Design review of a minibinder against a Pseudomonas DUF3717 protein

A helical histidine, able to offer both a flat ring and a hydrogen bond, is the most distinctive residue of this site on the DUF3717 domain-containing protein from Pseudomonas. The site also includes a hydrophobic helical surface and a polar loop. The starting binder has 68 residues in three helices. All structures and outcomes here come from computational prediction, with nothing measured in a laboratory.

Target sequence: MTATVTVSIISRADLQDALVRCCDQHPASGNGHCLHPDAALMADLFGLMLHFRKDSTATADINPAIIAAFERWNKAE

Starting binder: MDEKILEKFAEDIKELIKENGPMPMQLVVFIRMVARELGRELTESEANEVAAYFEKLIVEAAEELANQ

Here is the predicted structure of the unmutated complex.
């Protein structure tokens, strides 16, 4: 098992950038009806943070699948 | 589609446009927020309606910025 740098806090700005990177490589179609699974997960979190005016959120309460999607795109390799 | 659901998020998209300007993924975010509020997936027709609603708000917010 590789020691993974698991983020403890996700900023809304970083999440937005990761979502943009994913959508650049995997464009949404059908007005978002056909969306890459990682983009869907990140969009759900981004929308919640936006609605509740959160600039950042602790990852302890977040679905691990969303965290994994964010980490995949946070520094697109 | 029930307009009260759409209106719930109208101020959110306007604030986002003021902060960042319009960006393509913003529409996707709001379509998914509406689906979550309904508690089900949207049909393609419903997604198009939601998209049209928020696109109009994006255009209006962008015009307000240009007039300041």

Each variant is made from the baseline, the best design so far, and compared with it. Residues belong to the binder unless marked as the target's.

Variant 1. The mutations under evaluation are Val29→Phe and Arg36→Trp, and the result is a looser predicted binder than the baseline. In helix 2, Phe29 keeps valine's contact with target Phe46 but trades target Ala43 for Leu19. Trp36 rests against target Leu48, where arginine only grazed target Asp44 and Leu48. Met25 loses target Gln16 and Phe46, suggesting that the added bulk disturbs the helix's seating.

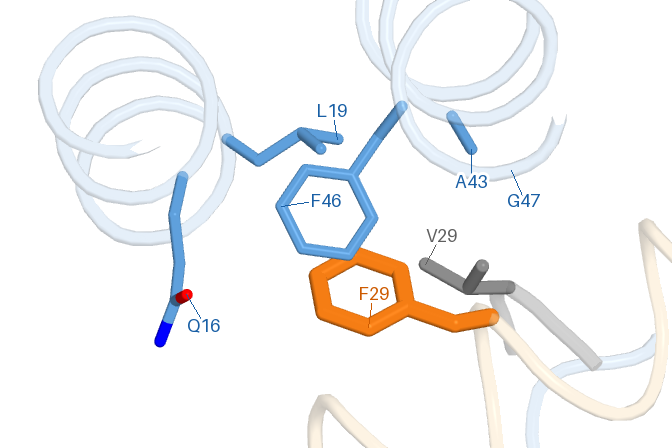
Val29→Phe with target Leu19, Ala43 and Phe46, showing the old side chain in gray, the new one in orange and target residues in blue. Dashes in these pictures mark polar contacts in a single prediction; the description keeps to bonds found in a majority of the models.

Variant 2. In this binder, Leu42→Phe reduces predicted binding. This loop position goes from brushing target His33 to forming a backbone hydrogen bond with it. However, Lys8 and Asp12 lose their packing against target His51, which may outweigh the local gain.

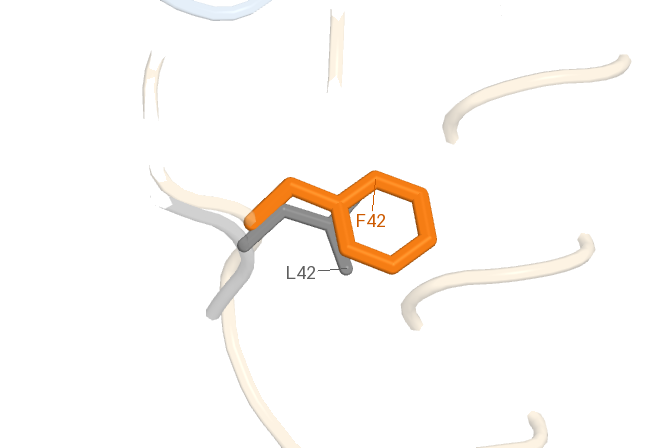
Leu42→Phe, with no target residue near enough to be drawn.

Variant 3. Phe9→Met with Phe30→Met on this target: a probable impairment, by prediction. The original rings, in helices 1 and 2, lie against target His51 and Leu50 respectively, and neither methionine finds a stable contact. Flexible chains may cover this surface less well than flat rings, though the two effects are not separated.

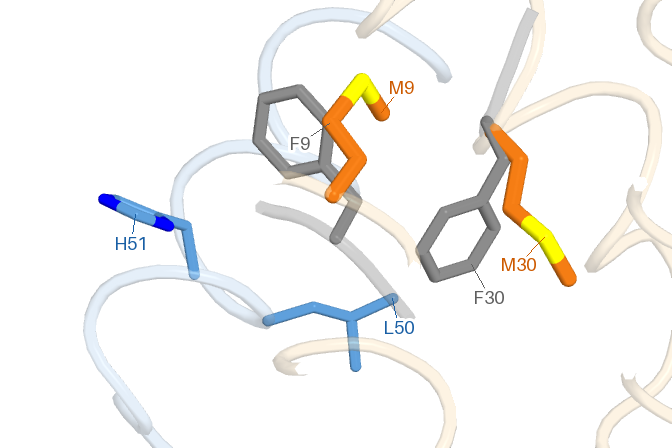
Phe9→Met and Phe30→Met with target Leu50 and His51.

Variant 4. Computed scoring of Asn20→Ser places it above the baseline. Asparagine at this helix 1 position scarcely meets target Gln16, whereas serine hydrogen-bonds to it. The small hydroxyl side chain may suit the glutamine's amide better in this setting. The mutation is carried forward.

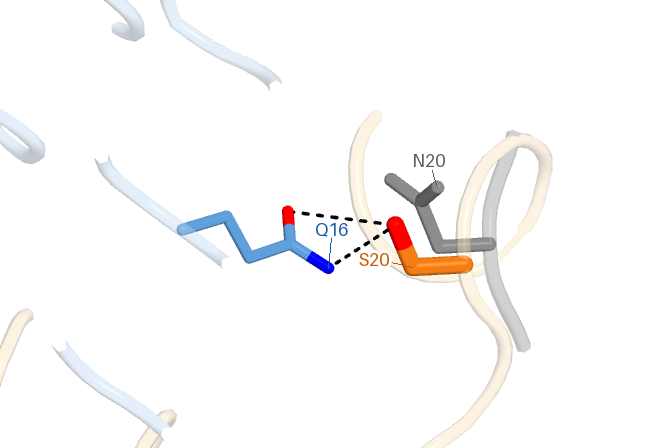
Asn20→Ser with target Gln16.

Variant 5. Calculations indicate that Leu16→Phe strongly disfavors complex formation. Leucine in helix 1 nestles against target Phe46 and Leu50. The ring keeps target Leu50 but exchanges Phe46 for Arg12, and the salt bridge from Glu19 to that arginine is lost. Phenylalanine is probably the wrong shape for this hydrophobic patch.

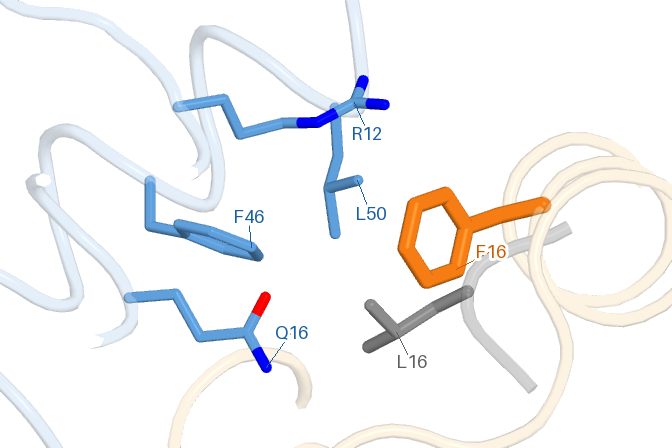
Leu16→Phe with target Arg12, Gln16, Phe46 and Leu50.

Variant 6. After Arg32→Gly, the predicted affinity is about the same. Glycine in helix 2 gives up both a contact with target Ala40 and a salt bridge to target Asp44. That charge pair appears dispensable, perhaps because water competes for it. The baseline keeps Arg32.

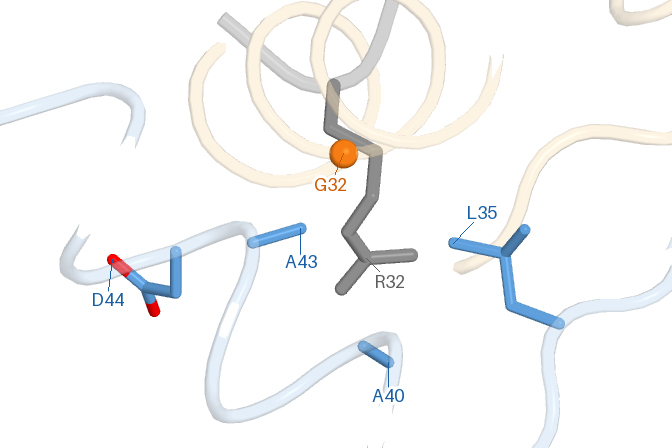
Arg32→Gly with target Ala40, Ala43 and Asp44.

Variant 7. Under evaluation are Val29→Leu and Phe30→Arg, which yield a far looser predicted binder. The original helix 2 pair covers target Ala43, Phe46 and Leu50 in the starting model, while the variant cannot be placed reliably on the target. A charge facing this nonpolar surface is a plausible cause, but the larger residue at position 29 may also contribute.

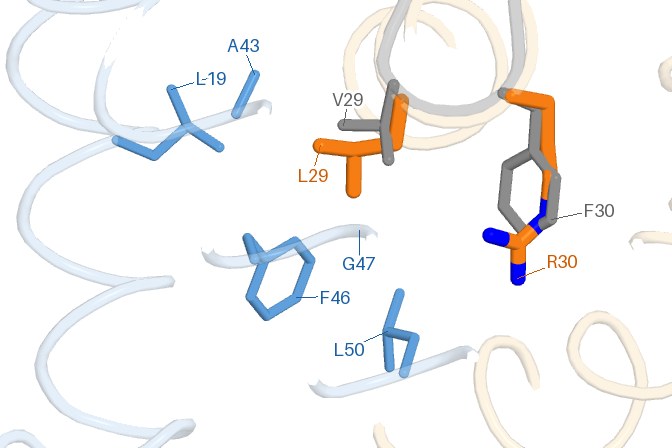
Val29→Leu and Phe30→Arg with target Ala43, Phe46 and Leu50.

Variant 8. In this binder, Ser20→Tyr with Met23→Asn boosts predicted binding. Tyr20 loses the hydrogen bond to target Gln16, and loop residue Asn23 loses methionine's contact with target Val20. Elsewhere, Leu27, Ile31 and Arg32 gain contacts with target Asn31, Gly32 and Ala43 respectively. The benefit may therefore come from helix 2 settling differently. Both mutations are carried forward.

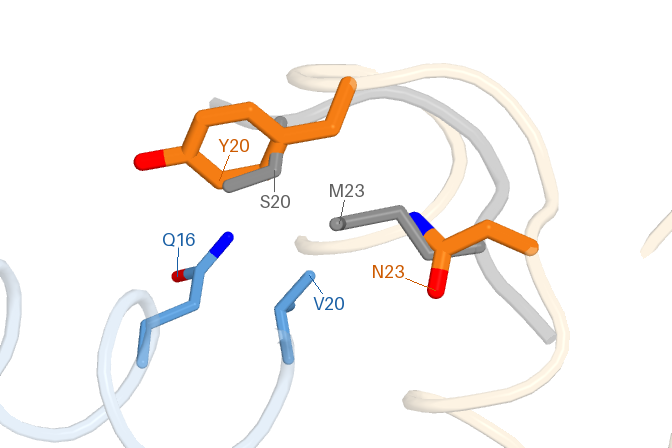
Ser20→Tyr and Met23→Asn with target Gln16 and Val20.

Variant 9. Phe9→Tyr with Tyr20→Asn on this target: a large predicted impairment. Tyr9 lies against target His51 as phenylalanine did, position 20 still only skims target Gln16, and Val28 gains target Leu35. These contacts do not explain the drop.

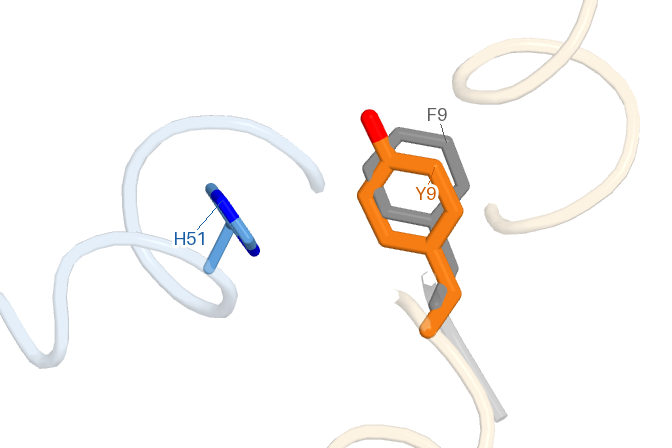
Phe9→Tyr with target His51.

Variant 10. Computed scoring of Asp12→Ser puts it far below the baseline. Aspartate in helix 1 sits against target Leu50 and His51 and hydrogen-bonds to the histidine. Serine keeps only the leucine contact, suggesting that a short, neutral hydroxyl cannot stand in for the carboxylate.

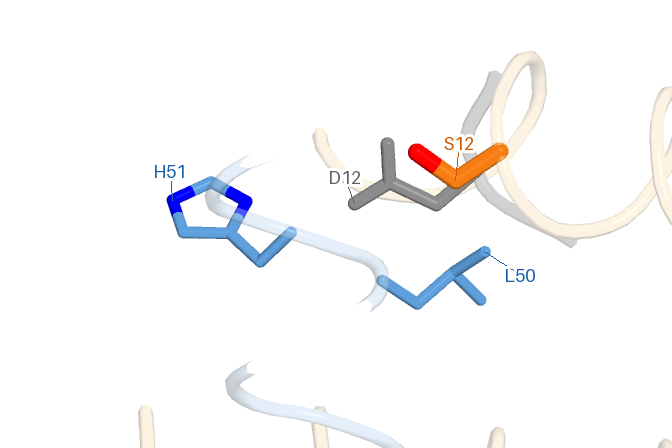
Asp12→Ser with target Leu50 and His51.

Variant 11. Calculations indicate that Asp12→Glu with Ala47→Met strongly disfavors the complex. Glu12 leaves target Leu50 and His51 for a salt bridge with target Arg53, and Phe9 also loses the histidine. In helix 3, Met47 touches target His33 as alanine did. The contacts point toward position 12, although this pair cannot isolate it.

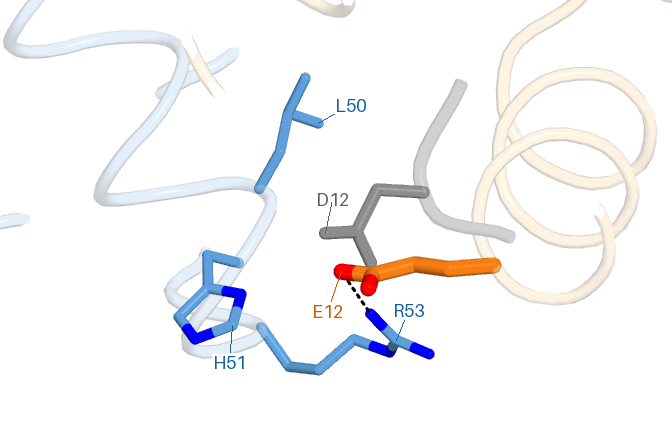
Asp12→Glu with target Leu50, His51 and Arg53.

Variant 12. After Glu15→Asp and Arg36→Lys, the expected affinity is essentially unchanged. Position 15 in helix 1 goes from having no stable partner to grazing target Arg53. Lys36 drops arginine's salt bridge to target Asp44 and just reaches target Leu48. Again, a bridge to this aspartate seems expendable, and the baseline stands.

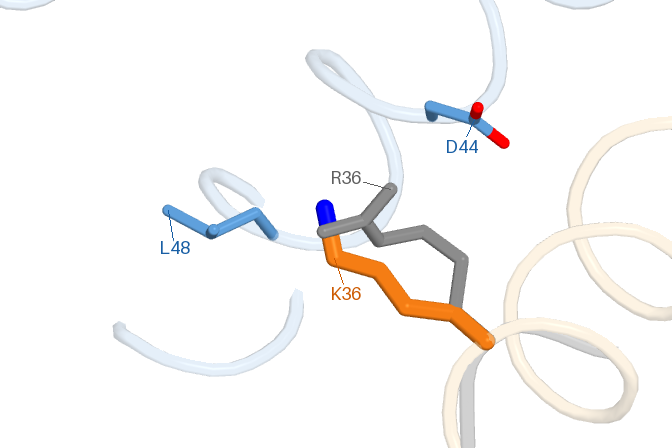
Arg36→Lys with target Asp44 and Leu48.

Variant 13. Here Asp12→Glu is evaluated alone, and the result is a far looser predicted binder. Glutamate keeps the hydrogen bond to target His51 and adds a salt bridge to target Arg53, but leaves target Leu50. Meanwhile Phe9 loses target His51, and Leu16 loses target Phe46. The hydrogen bond is evidently not enough: one extra methylene probably shifts helix 1 and spoils the neighboring packing.

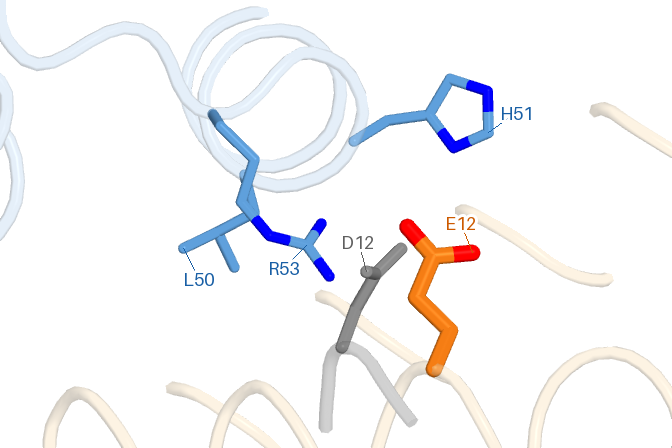
Asp12→Glu with target Leu50, His51 and Arg53.

Variant 14. In this binder, Asp12→Gly with Val29→Ser sharply reduces predicted binding. The pair removes the side chain that meets target Leu50 and His51 and makes a partner of target Phe46 polar. Either change could be costly, and no trustworthy bound arrangement emerges to distinguish them.

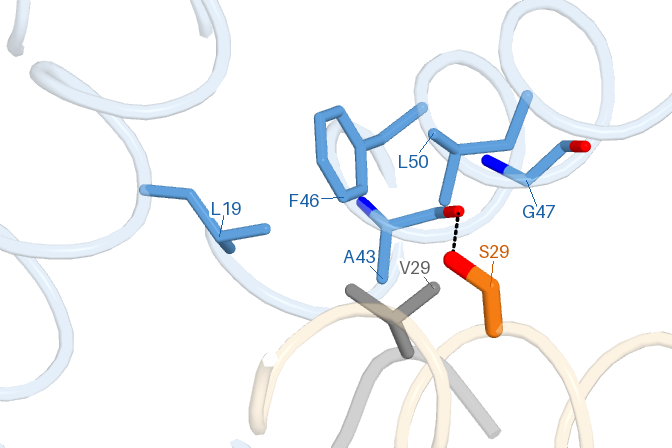
Val29→Ser with target Leu19, Ala43 and Phe46.

Variant 15. Phe9→Tyr with Asn48→Asp on this target: a probable wash in the calculations. Tyr9 preserves the ring contact with target His51, and Asp48 in helix 3 preserves the hydrogen bond to target Asn31. Tyr9 is thus tolerated in this pairing, so it cannot simply be blamed for variant 9. Neither mutation is kept.

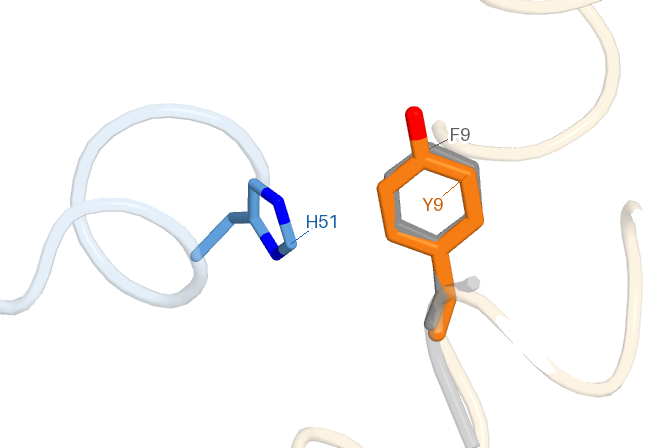
Phe9→Tyr with target His51.

Variant 16. Computed scoring of Glu15→His with Leu16→Ala ranks the pair far below the baseline. His15 leans on target Arg53 and hydrogen-bonds to it, where glutamate had no lasting contact. Ala16 retains target Leu50 but no longer reaches target Phe46. Losing that hydrophobic contact, as in variant 5, is a plausible cause, though His15 may share the blame.

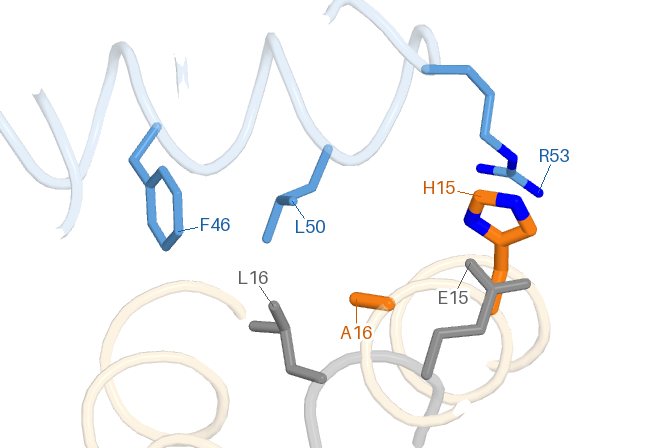
Leu16→Ala and Glu15→His with target Phe46, Leu50 and Arg53.

Variant 17. Calculations indicate that Tyr20→Asn with Ile31→Met favors complex formation. Position 20 remains at the fringe of target Gln16. In helix 2, isoleucine meets only target Gly32, whereas methionine extends along target Asn31, Gly32 and His33. Its long, unbranched chain may follow the loop more closely, although it is not tested alone. Both mutations are carried forward.

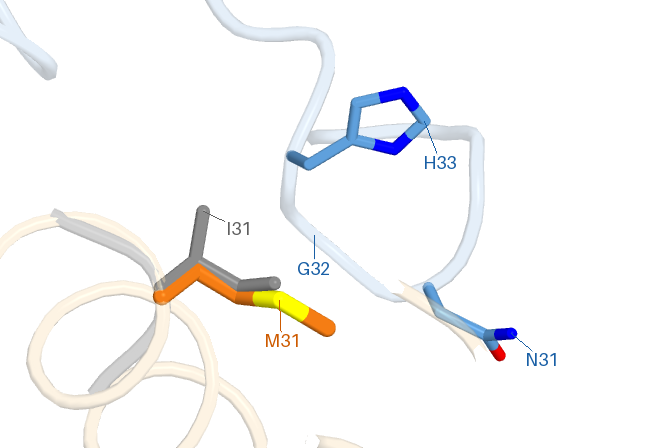
Ile31→Met with target Asn31, Gly32 and His33.

Variant 17 is the best design overall, with a confidently modelled interface and far better predicted binding than the start. Position 20 has returned to asparagine, leaving Met23→Asn and Ile31→Met as the net changes.

Final binder: MDEKILEKFAEDIKELIKENGPNPMQLVVFMRMVARELGRELTESEANEVAAYFEKLIVEAAEELANQ

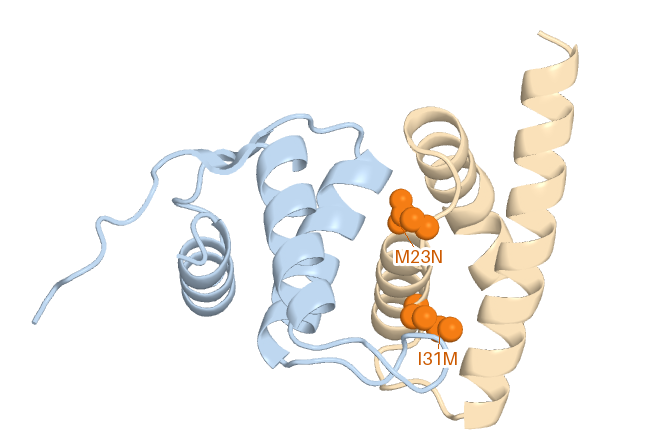
The final complex, with the target in pale blue, the binder in pale orange and side chains that differ from the start as orange spheres.

Against this target, the predictions most clearly favor aspartate at position 12, beside target Leu50 and His51, and leucine at position 16, against target Phe46 and Leu50. Serine or glutamate at 12, or phenylalanine at 16, is enough to cause a large predicted loss. With less certainty, since the evidence comes from paired mutations, they favor aromatic rings at 9 and 30, a compact hydrophobic valine at 29, asparagine at 23, and a flexible methionine at 31 along the target loop from Asn31 to His33.

The predictions argue against bulk or polarity at 29, charge at 30, a truncated side chain at 16 and phenylalanine at 42. The best choice at 20 seems to depend on the rest of the design. A single salt bridge to target Asp44 appears optional, and new contacts with target Arg53 do not make up for lost packing around target Phe46, Leu50 and His51.